# Side-chain changes in a minibinder against a LytTR family regulator

The target was a LytTR family transcriptional regulator from Paenibacillus, possibly a single domain of it.

Target sequence: MDIIGVKMHGRQDDDTDFVLFNLEKDVNFIEPWQVTENSGKTLAFHTTCGSYIAIHIMRDADKAYKPYGFESYDRSTLVNKSKVKSTEPTKTGTVVHFSDGNRVHVRKKFKK

Starting binder sequence: SKYDFEALAPYIEMIYVDKDDGNIFFLVVRIDGVERELRIDVKEQPDFESFLKRFMREFLFGR

Predicted structure:
Amino acid sequence: MDIIGVKMHGRQDDDTDFVLFNLEKDVNFIEPWQVTENSGKTLAFHTTCGSYIAIHIMRDADKAYKPYGFESYDRSTLVNKSKVKSTEPTKTGTVVHFSDGNRVHVRKKFKK
Amino acid sequence: SKYDFEALAPYIEMIYVDKDDGNIFFLVVRIDGVERELRIDVKEQPDFESFLKRFMREFLFGR
Repeated sequence: MDIIGVKMHGRQDDDTDFVLFNLEKDVNFIEPWQVTENSGKTLAFHTTCGSYIAIHIMRDADKAYKPYGFESYDRSTLVNKSKVKSTEPTKTGTVVHFSDGNRVHVRKKFKK
Repeated sequence: SKYDFEALAPYIEMIYVDKDDGNIFFLVVRIDGVERELRIDVKEQPDFESFLKRFMREFLFGR
């Protein structure tokens, strides 16, 4: 699935702020996002090349992205399982290490 | 154009692009509980890209 998004950081206020990326190929994980109280509630897509905000107000995002290899690792984090290199337990959950060297901490605990 | 994009704006829930043609956009709208997917060819809808950029900035960052 190809998605049009806006850069979360480093915007120039021109057409270069808009980025086309692929959901299953580029994205490590997804979390809920709302920039201000007056902005729309949407999703942030965290990729190797940057983080992007896109128009995705799907009622069951975990069900919608499951065919693309995503799984809910906690109430606020969808993880692309194909991108996971390893998991590391912590006191409060798990650090997920992605193949590109990025990471996210989630509340889900895995058996050792 | 074929669509009144300003009238559709409050109902847009998802926007994505055709994997084989970057001129083809899909708008998922939800009106009265009914979900529809609208296919937009930017070559046939000349004001769509300017609408899209403005809509995304306003939706994501507020008014």

All structures were computed rather than measured, so every effect on binding is a prediction.

## 1. E13D and R57K

For the E13D/R57K variant, binding was expected to be far weaker than the starting design's. Binder E13 had formed a backbone hydrogen bond with target I57 and a salt bridge with target R59, while binder R57 had paired with target D17. The variant could not be placed reliably. Both changes preserved charge, suggesting that reach or shape mattered at one or both positions.

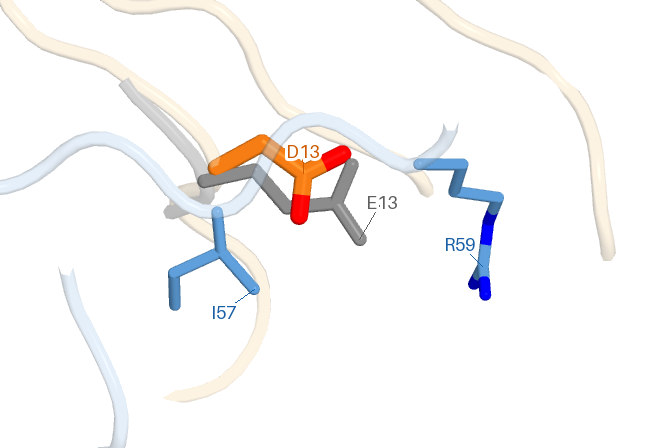
E13D overlaid on the earlier pose, with the old side chain gray, the new one orange, and target I57 and R59 blue. Only one of the repeated predictions is pictured each time, with dashes for its possible hydrogen bonds; the discussion ignores those that don't recur across predictions.

## 2. F55Q and R57P

With F55Q and R57P, predicted affinity declined sharply. In the binder's second helix, F55 had rested against target I55, and R57 had engaged target D14, D17 and F18. No dependable complex emerged. Proline may have disrupted the helix, and polar glutamine may have been a poor partner for isoleucine.

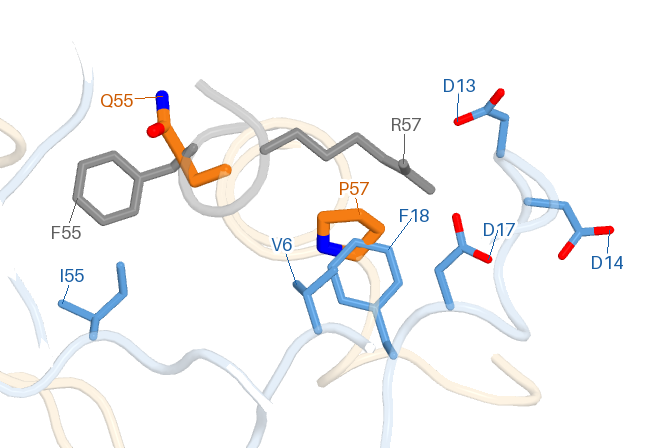
R57P and F55Q overlaid on the earlier pose, near target D14, D17, F18 and I55.

## 3. K19T and G22P

Placed in the starting design, K19T and G22P seemed favorable to predicted binding. Binder K19 had grazed target D2, and T19 only brushed target M1, D2 and N22. Binder position 22 made no lasting contact before or after. These contacts did not explain the gain, although proline may have stiffened the loop. This variant became the best design so far.

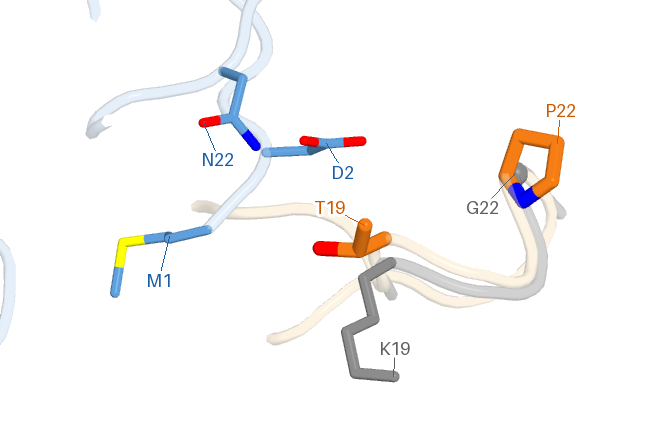
K19T and G22P with target M1, D2 and N22.

## 4. I15Y and M56T

The I15Y/M56T variant was expected to bind more weakly than the best design so far. Binder Y15 still touched target I55 but lacked the backbone hydrogen bond that isoleucine had made there. Binder M56 had spanned target I4, G5, V6 and F18, whereas threonine met target F18 and I55. Binder L60 and F61 also lost some packing, though V17 gained some. Short, polar threonine probably covered this hydrophobic patch less well.

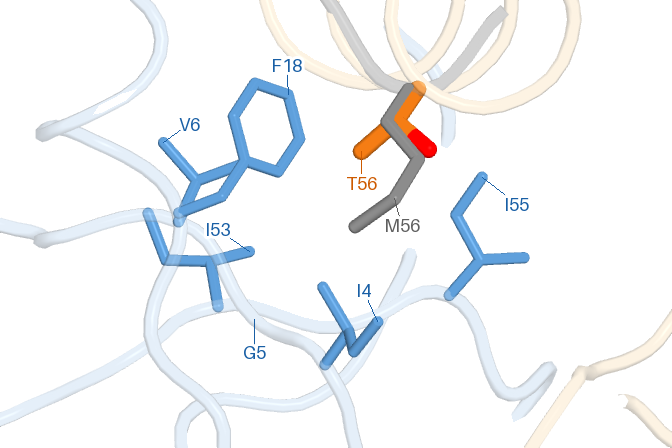
M56T with target I4, G5, V6, F18 and I55.

## 5. T19I and F59A

For T19I with F59A, computed affinity fell steeply. Binder T19 had made only glancing contacts, but F59 had packed against target G40 and I55 and shared a backbone hydrogen bond with that glycine. The variant's position on the target was uncertain. Removing the aromatic ring seemed the likelier cause, though neither change was tested alone.

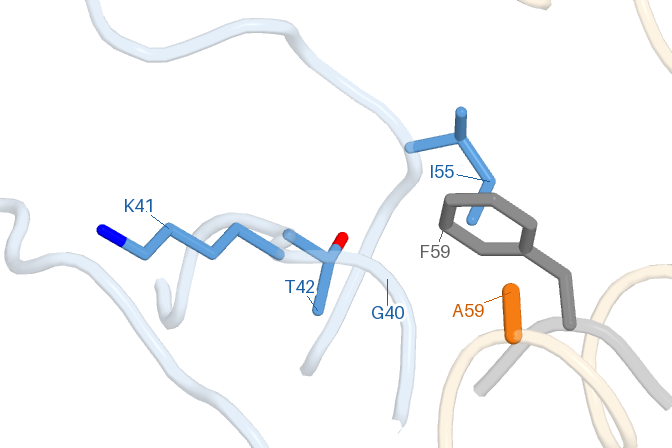
F59A with target G40, K41, T42 and I55.

## 6. F25Y and R63Q

Added to the best design so far, F25Y and R63Q appeared to help modeled binding. Binder Y25 lay against target I4, as phenylalanine had, and the binder's last residue made no stable contact in either form. Tyrosine kept the ring and added a hydroxyl, but no new contact accounted for the improvement. Both changes were carried forward.

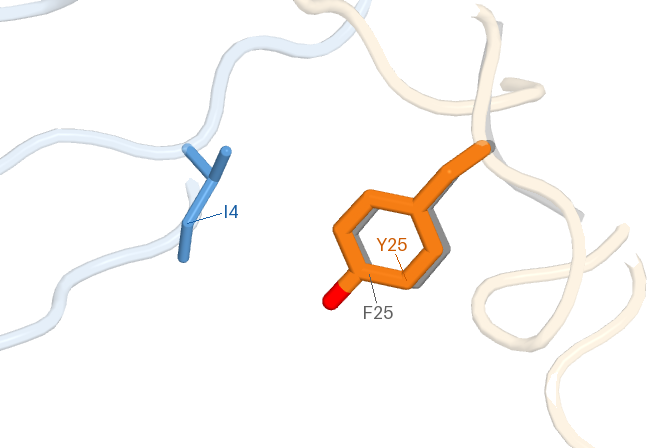
F25Y beside target I4.

## 7. I15Y and Y16I

For the I15Y/Y16I variant, binding was predicted to be much weaker than that of the best design so far. In the binder's first strand, I15 had held target I55 through packing and a backbone hydrogen bond, and Y16 had leaned on target M1. Modeling gave no trustworthy arrangement. Adjacent strand side chains point in opposite directions, so the swap may have spoiled the fit on both faces.

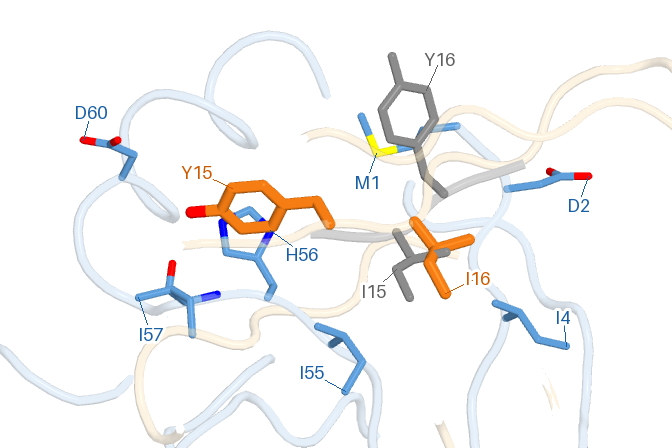
I15Y and Y16I overlaid on the earlier pose, near target M1, I4 and I55.

## 8. L52D and Q63S

With L52D and Q63S, predicted affinity dropped greatly. Binder L52 had only skimmed target I4, and binder Q63 had no steady partner, yet the variant could not be positioned with confidence. Direct contacts explained little. Aspartate is charged and a poor helix former, so it may have destabilized the binder's second helix.

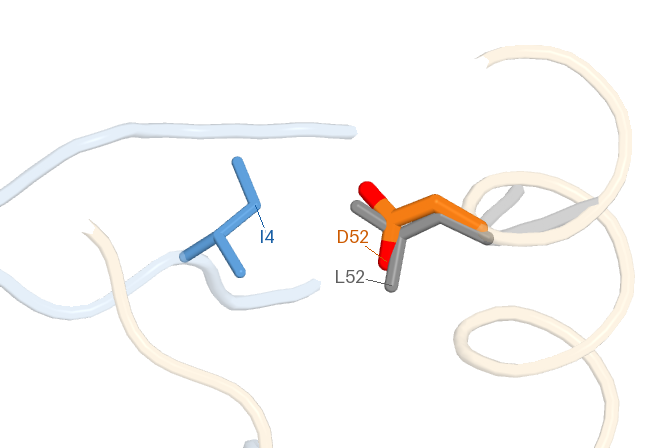
L52D overlaid on the earlier pose, beside target I4.

## 9. I15L and F59L

Together, I15L and F59L seemed highly unfavorable to computed binding. Binder L15 touched target I4 and I55 but lacked the earlier backbone hydrogen bond to the latter. Binder L59 met target T42 and I55, giving up both packing and a backbone hydrogen bond with target G40. Hydrophobicity alone was apparently insufficient, perhaps because side-chain shape helped align the backbones.

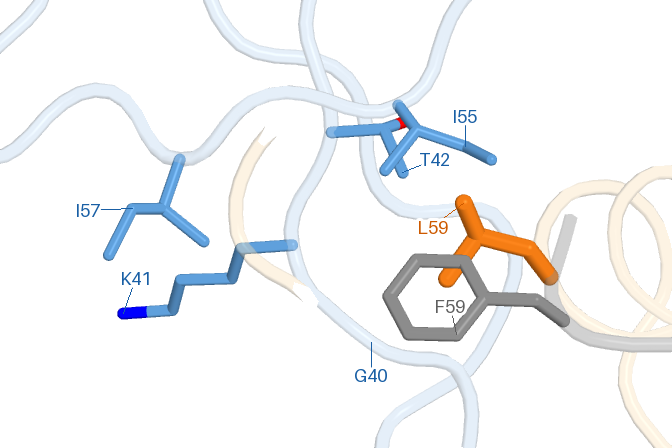
F59L with target G40, T42 and I55.

## 10. Y16E and T19H

The Y16E/T19H variant was expected to bind far less tightly than the best design so far. In that design, binder Y16 covered target M1 and binder T19 rested on target D2. No convincing binding mode was found for the variant. Glutamate was plausibly a poor substitute for an aromatic ring beside methionine, although histidine may also have contributed.

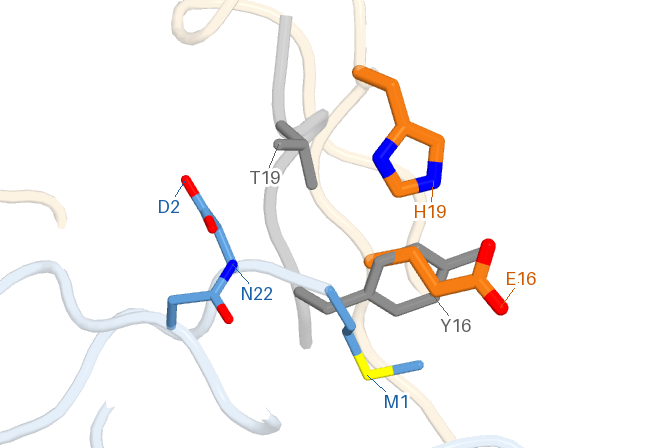
T19H and Y16E overlaid on the earlier pose, near target M1, D2 and N22.

## 11. E13L and I15E

For E13L with I15E, modeled affinity declined severely. Binder E13 had made a salt bridge with target R59, and binder I15 had packed against target I55. The variant's placement was unreliable. The changes probably mismatched both sites, offering leucine to a charged partner and glutamate to a hydrophobic one.

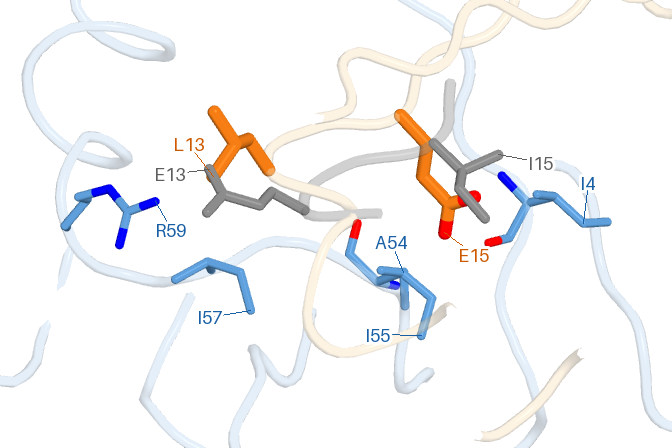
E13L and I15E overlaid on the earlier pose, near target I55, I57 and R59.

## 12. Q45N and F61L

In the best design so far, Q45N and F61L appeared favorable to predicted binding. Binder position 45 had no persistent target contact either way. Binder L61 kept phenylalanine's contacts with target V6 and R11 but not those with V35 and I53, while binder L60 gained target A54. The smaller side chain may have let the helix settle differently, though its effect was not isolated. Both changes were kept.

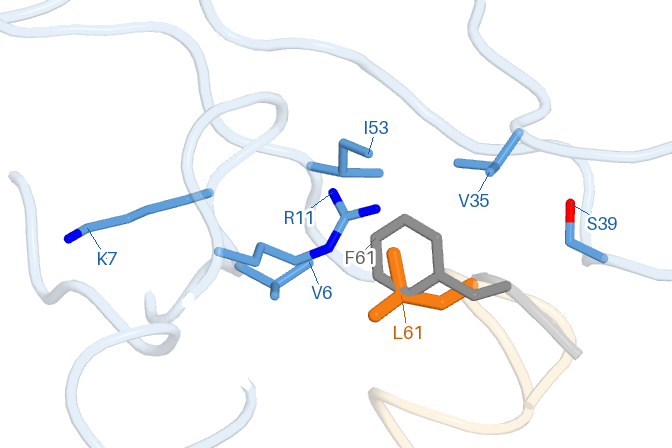
F61L with target V6, R11, V35 and I53.

## 13. G62E and Q63R

For the G62E/Q63R variant, expected binding was far weaker than that of the best design so far. Binder E62 lost glycine's light touch on target T36 and S39, and binder position 63 went from grazing target D13 to grazing T36 and N38. Binder I15 also lost its backbone hydrogen bond to target I55. Earlier designs had accommodated R63, so replacing the flexible glycine was perhaps the greater problem.

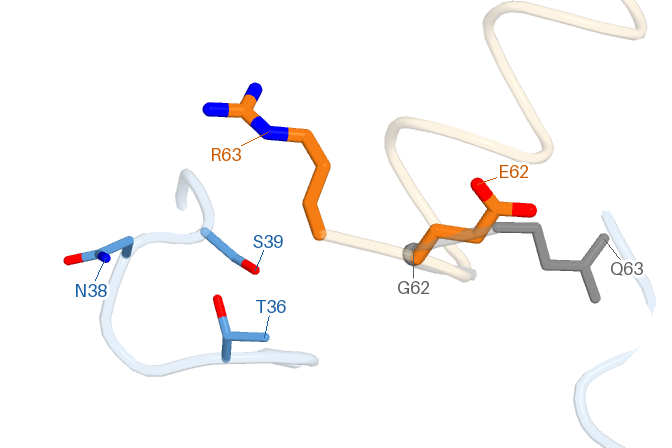
Q63R and G62E near target T36, N38 and S39, with the old binder overlaid on the new pose.

## 14. R30H and G62L

With R30H and G62L, computed affinity fell sharply. Binder R30 formed a salt bridge with target D60 in the best design so far, but neither new residue held a target contact. Binder E13 and I15 also lost their backbone hydrogen bonds to the target. Histidine, shorter and mostly neutral, probably could not replace arginine, although both variants lacking binder G62 showed disturbed strand pairing.

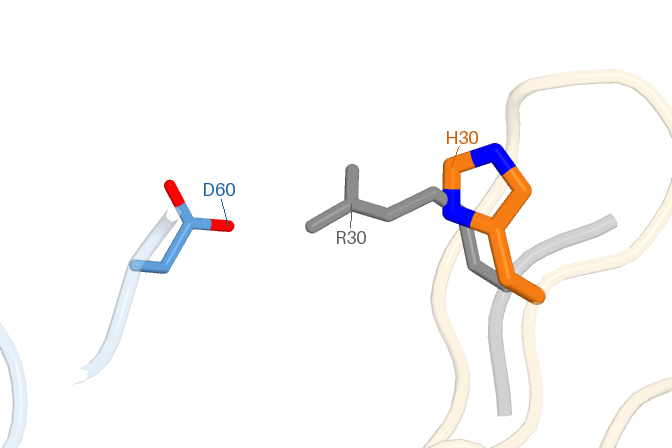
R30H beside target D60.

## 15. I15Y and L60Y

The changes I15Y and L60Y seemed very damaging to modeled binding. Binder Y60 retained leucine's packing against target V6, T42, I53, A54 and I55, and added a hydrogen bond to the target I55 backbone. Binder Y15 touched target I4 and I55 but again lacked isoleucine's backbone hydrogen bond. That loss, or crowding by the larger Y60, may have outweighed the new bond.

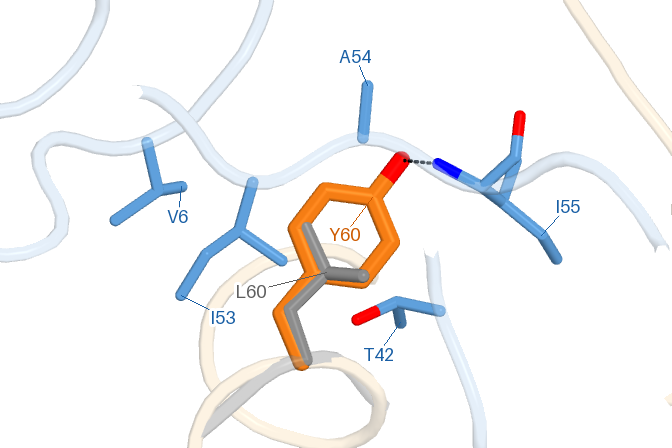
L60Y with target V6, T42, I53, A54 and I55.

## 16. Y11L and T19S

For the Y11L/T19S variant, predicted binding was on par with that of the best design so far. Binder position 11 had no regular target contact with either residue, and binder S19 brushed target M1 and D2 just as threonine had. These peripheral sites apparently tolerated the changes, but neither change was carried forward.

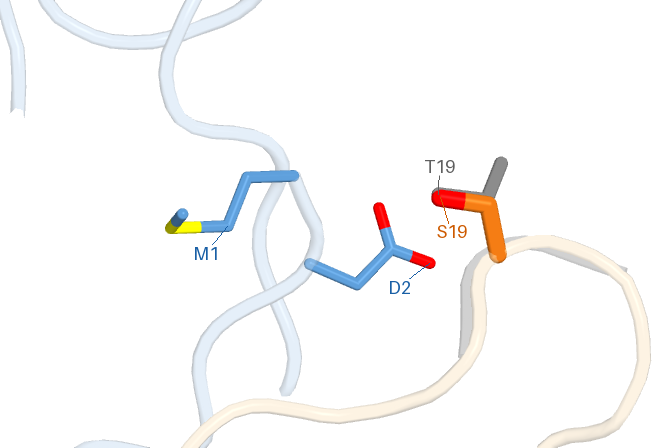
T19S with target M1 and D2.

## 17. M14L and K53V

For M14L with K53V, predicted affinity declined steeply. Binder L14 kept target H56 but lost target M1. Binder V53 kept target F18 but lost the salt bridge to target D15, and the backbone hydrogen bond from binder I15 disappeared too. Each change replaced a long, flexible side chain with a shorter, branched one, which probably could not span both partners.

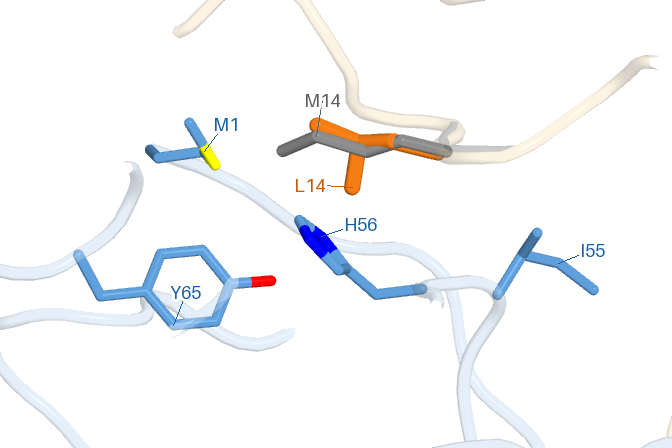
M14L with target M1, I55, H56 and Y65.

## 18. E13D and K53Y

Placed in the best design so far, E13D and K53Y seemed strongly unfavorable to computed binding. Binder E13 had packed and paired backbones with target I57, and binder K53 had made a salt bridge with target D15. No reliable complex was obtained. Tyrosine lacks lysine's charge, and aspartate may have been too short, but their effects could not be separated.

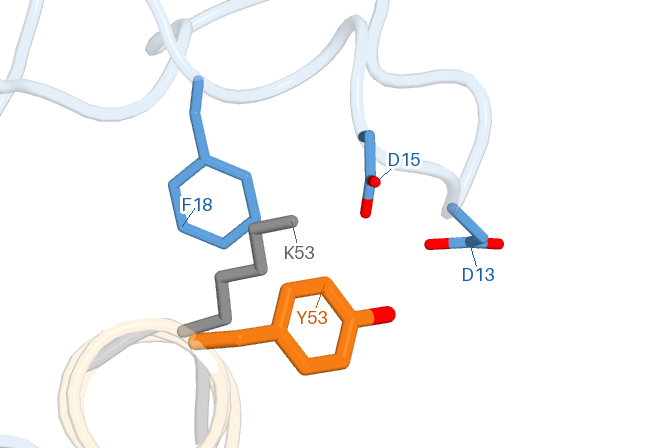
K53Y overlaid on the earlier pose, near target D13, D15 and F18.

## The best design and what the predictions favored

Variant 12 was best overall, carrying K19T, G22P, F25Y, Q45N, F61L and R63Q. Its interface was modeled with confidence, and its predicted binding was far better than the starting design's.

Final binder sequence: SKYDFEALAPYIEMIYVDTDDPNIYFLVVRIDGVERELRIDVKENPDFESFLKRFMREFLLGQ

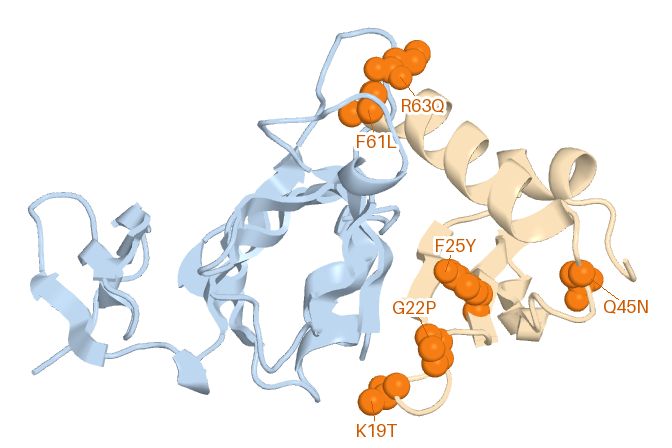
The final complex, with the target pale blue, the binder pale orange, and side chains that differ from the start as orange spheres.

The predictions favored a binder that held this target with a strand and a helix, although paired changes left individual preferences as inferences. On the strand, binder E13, I15 and V17 made backbone hydrogen bonds with target I57, I55 and D2, respectively. Binder M14 and Y16 supplied large hydrophobic surfaces for target M1. Every variant that replaced binder I15 fared worse, suggesting a preference for a beta-branched, nonpolar residue there.

On the helix, the favored design presented hydrophobic F55, M56, F59, L60 and L61 to a surface including target I4, V6, F18, I53 and I55. Long, positive side chains complemented this packing, with binder K53, R57 and, from the second strand, R30 meeting target D15, D17 and D60.

The predictions argued against shortening these basic residues, putting charge or small side chains at the hydrophobic sites, introducing proline or aspartate into the helix, or replacing binder G62. They favored combinations of loop changes and modest substitutions at binder positions 25 and 61 that left the backbone pairing intact.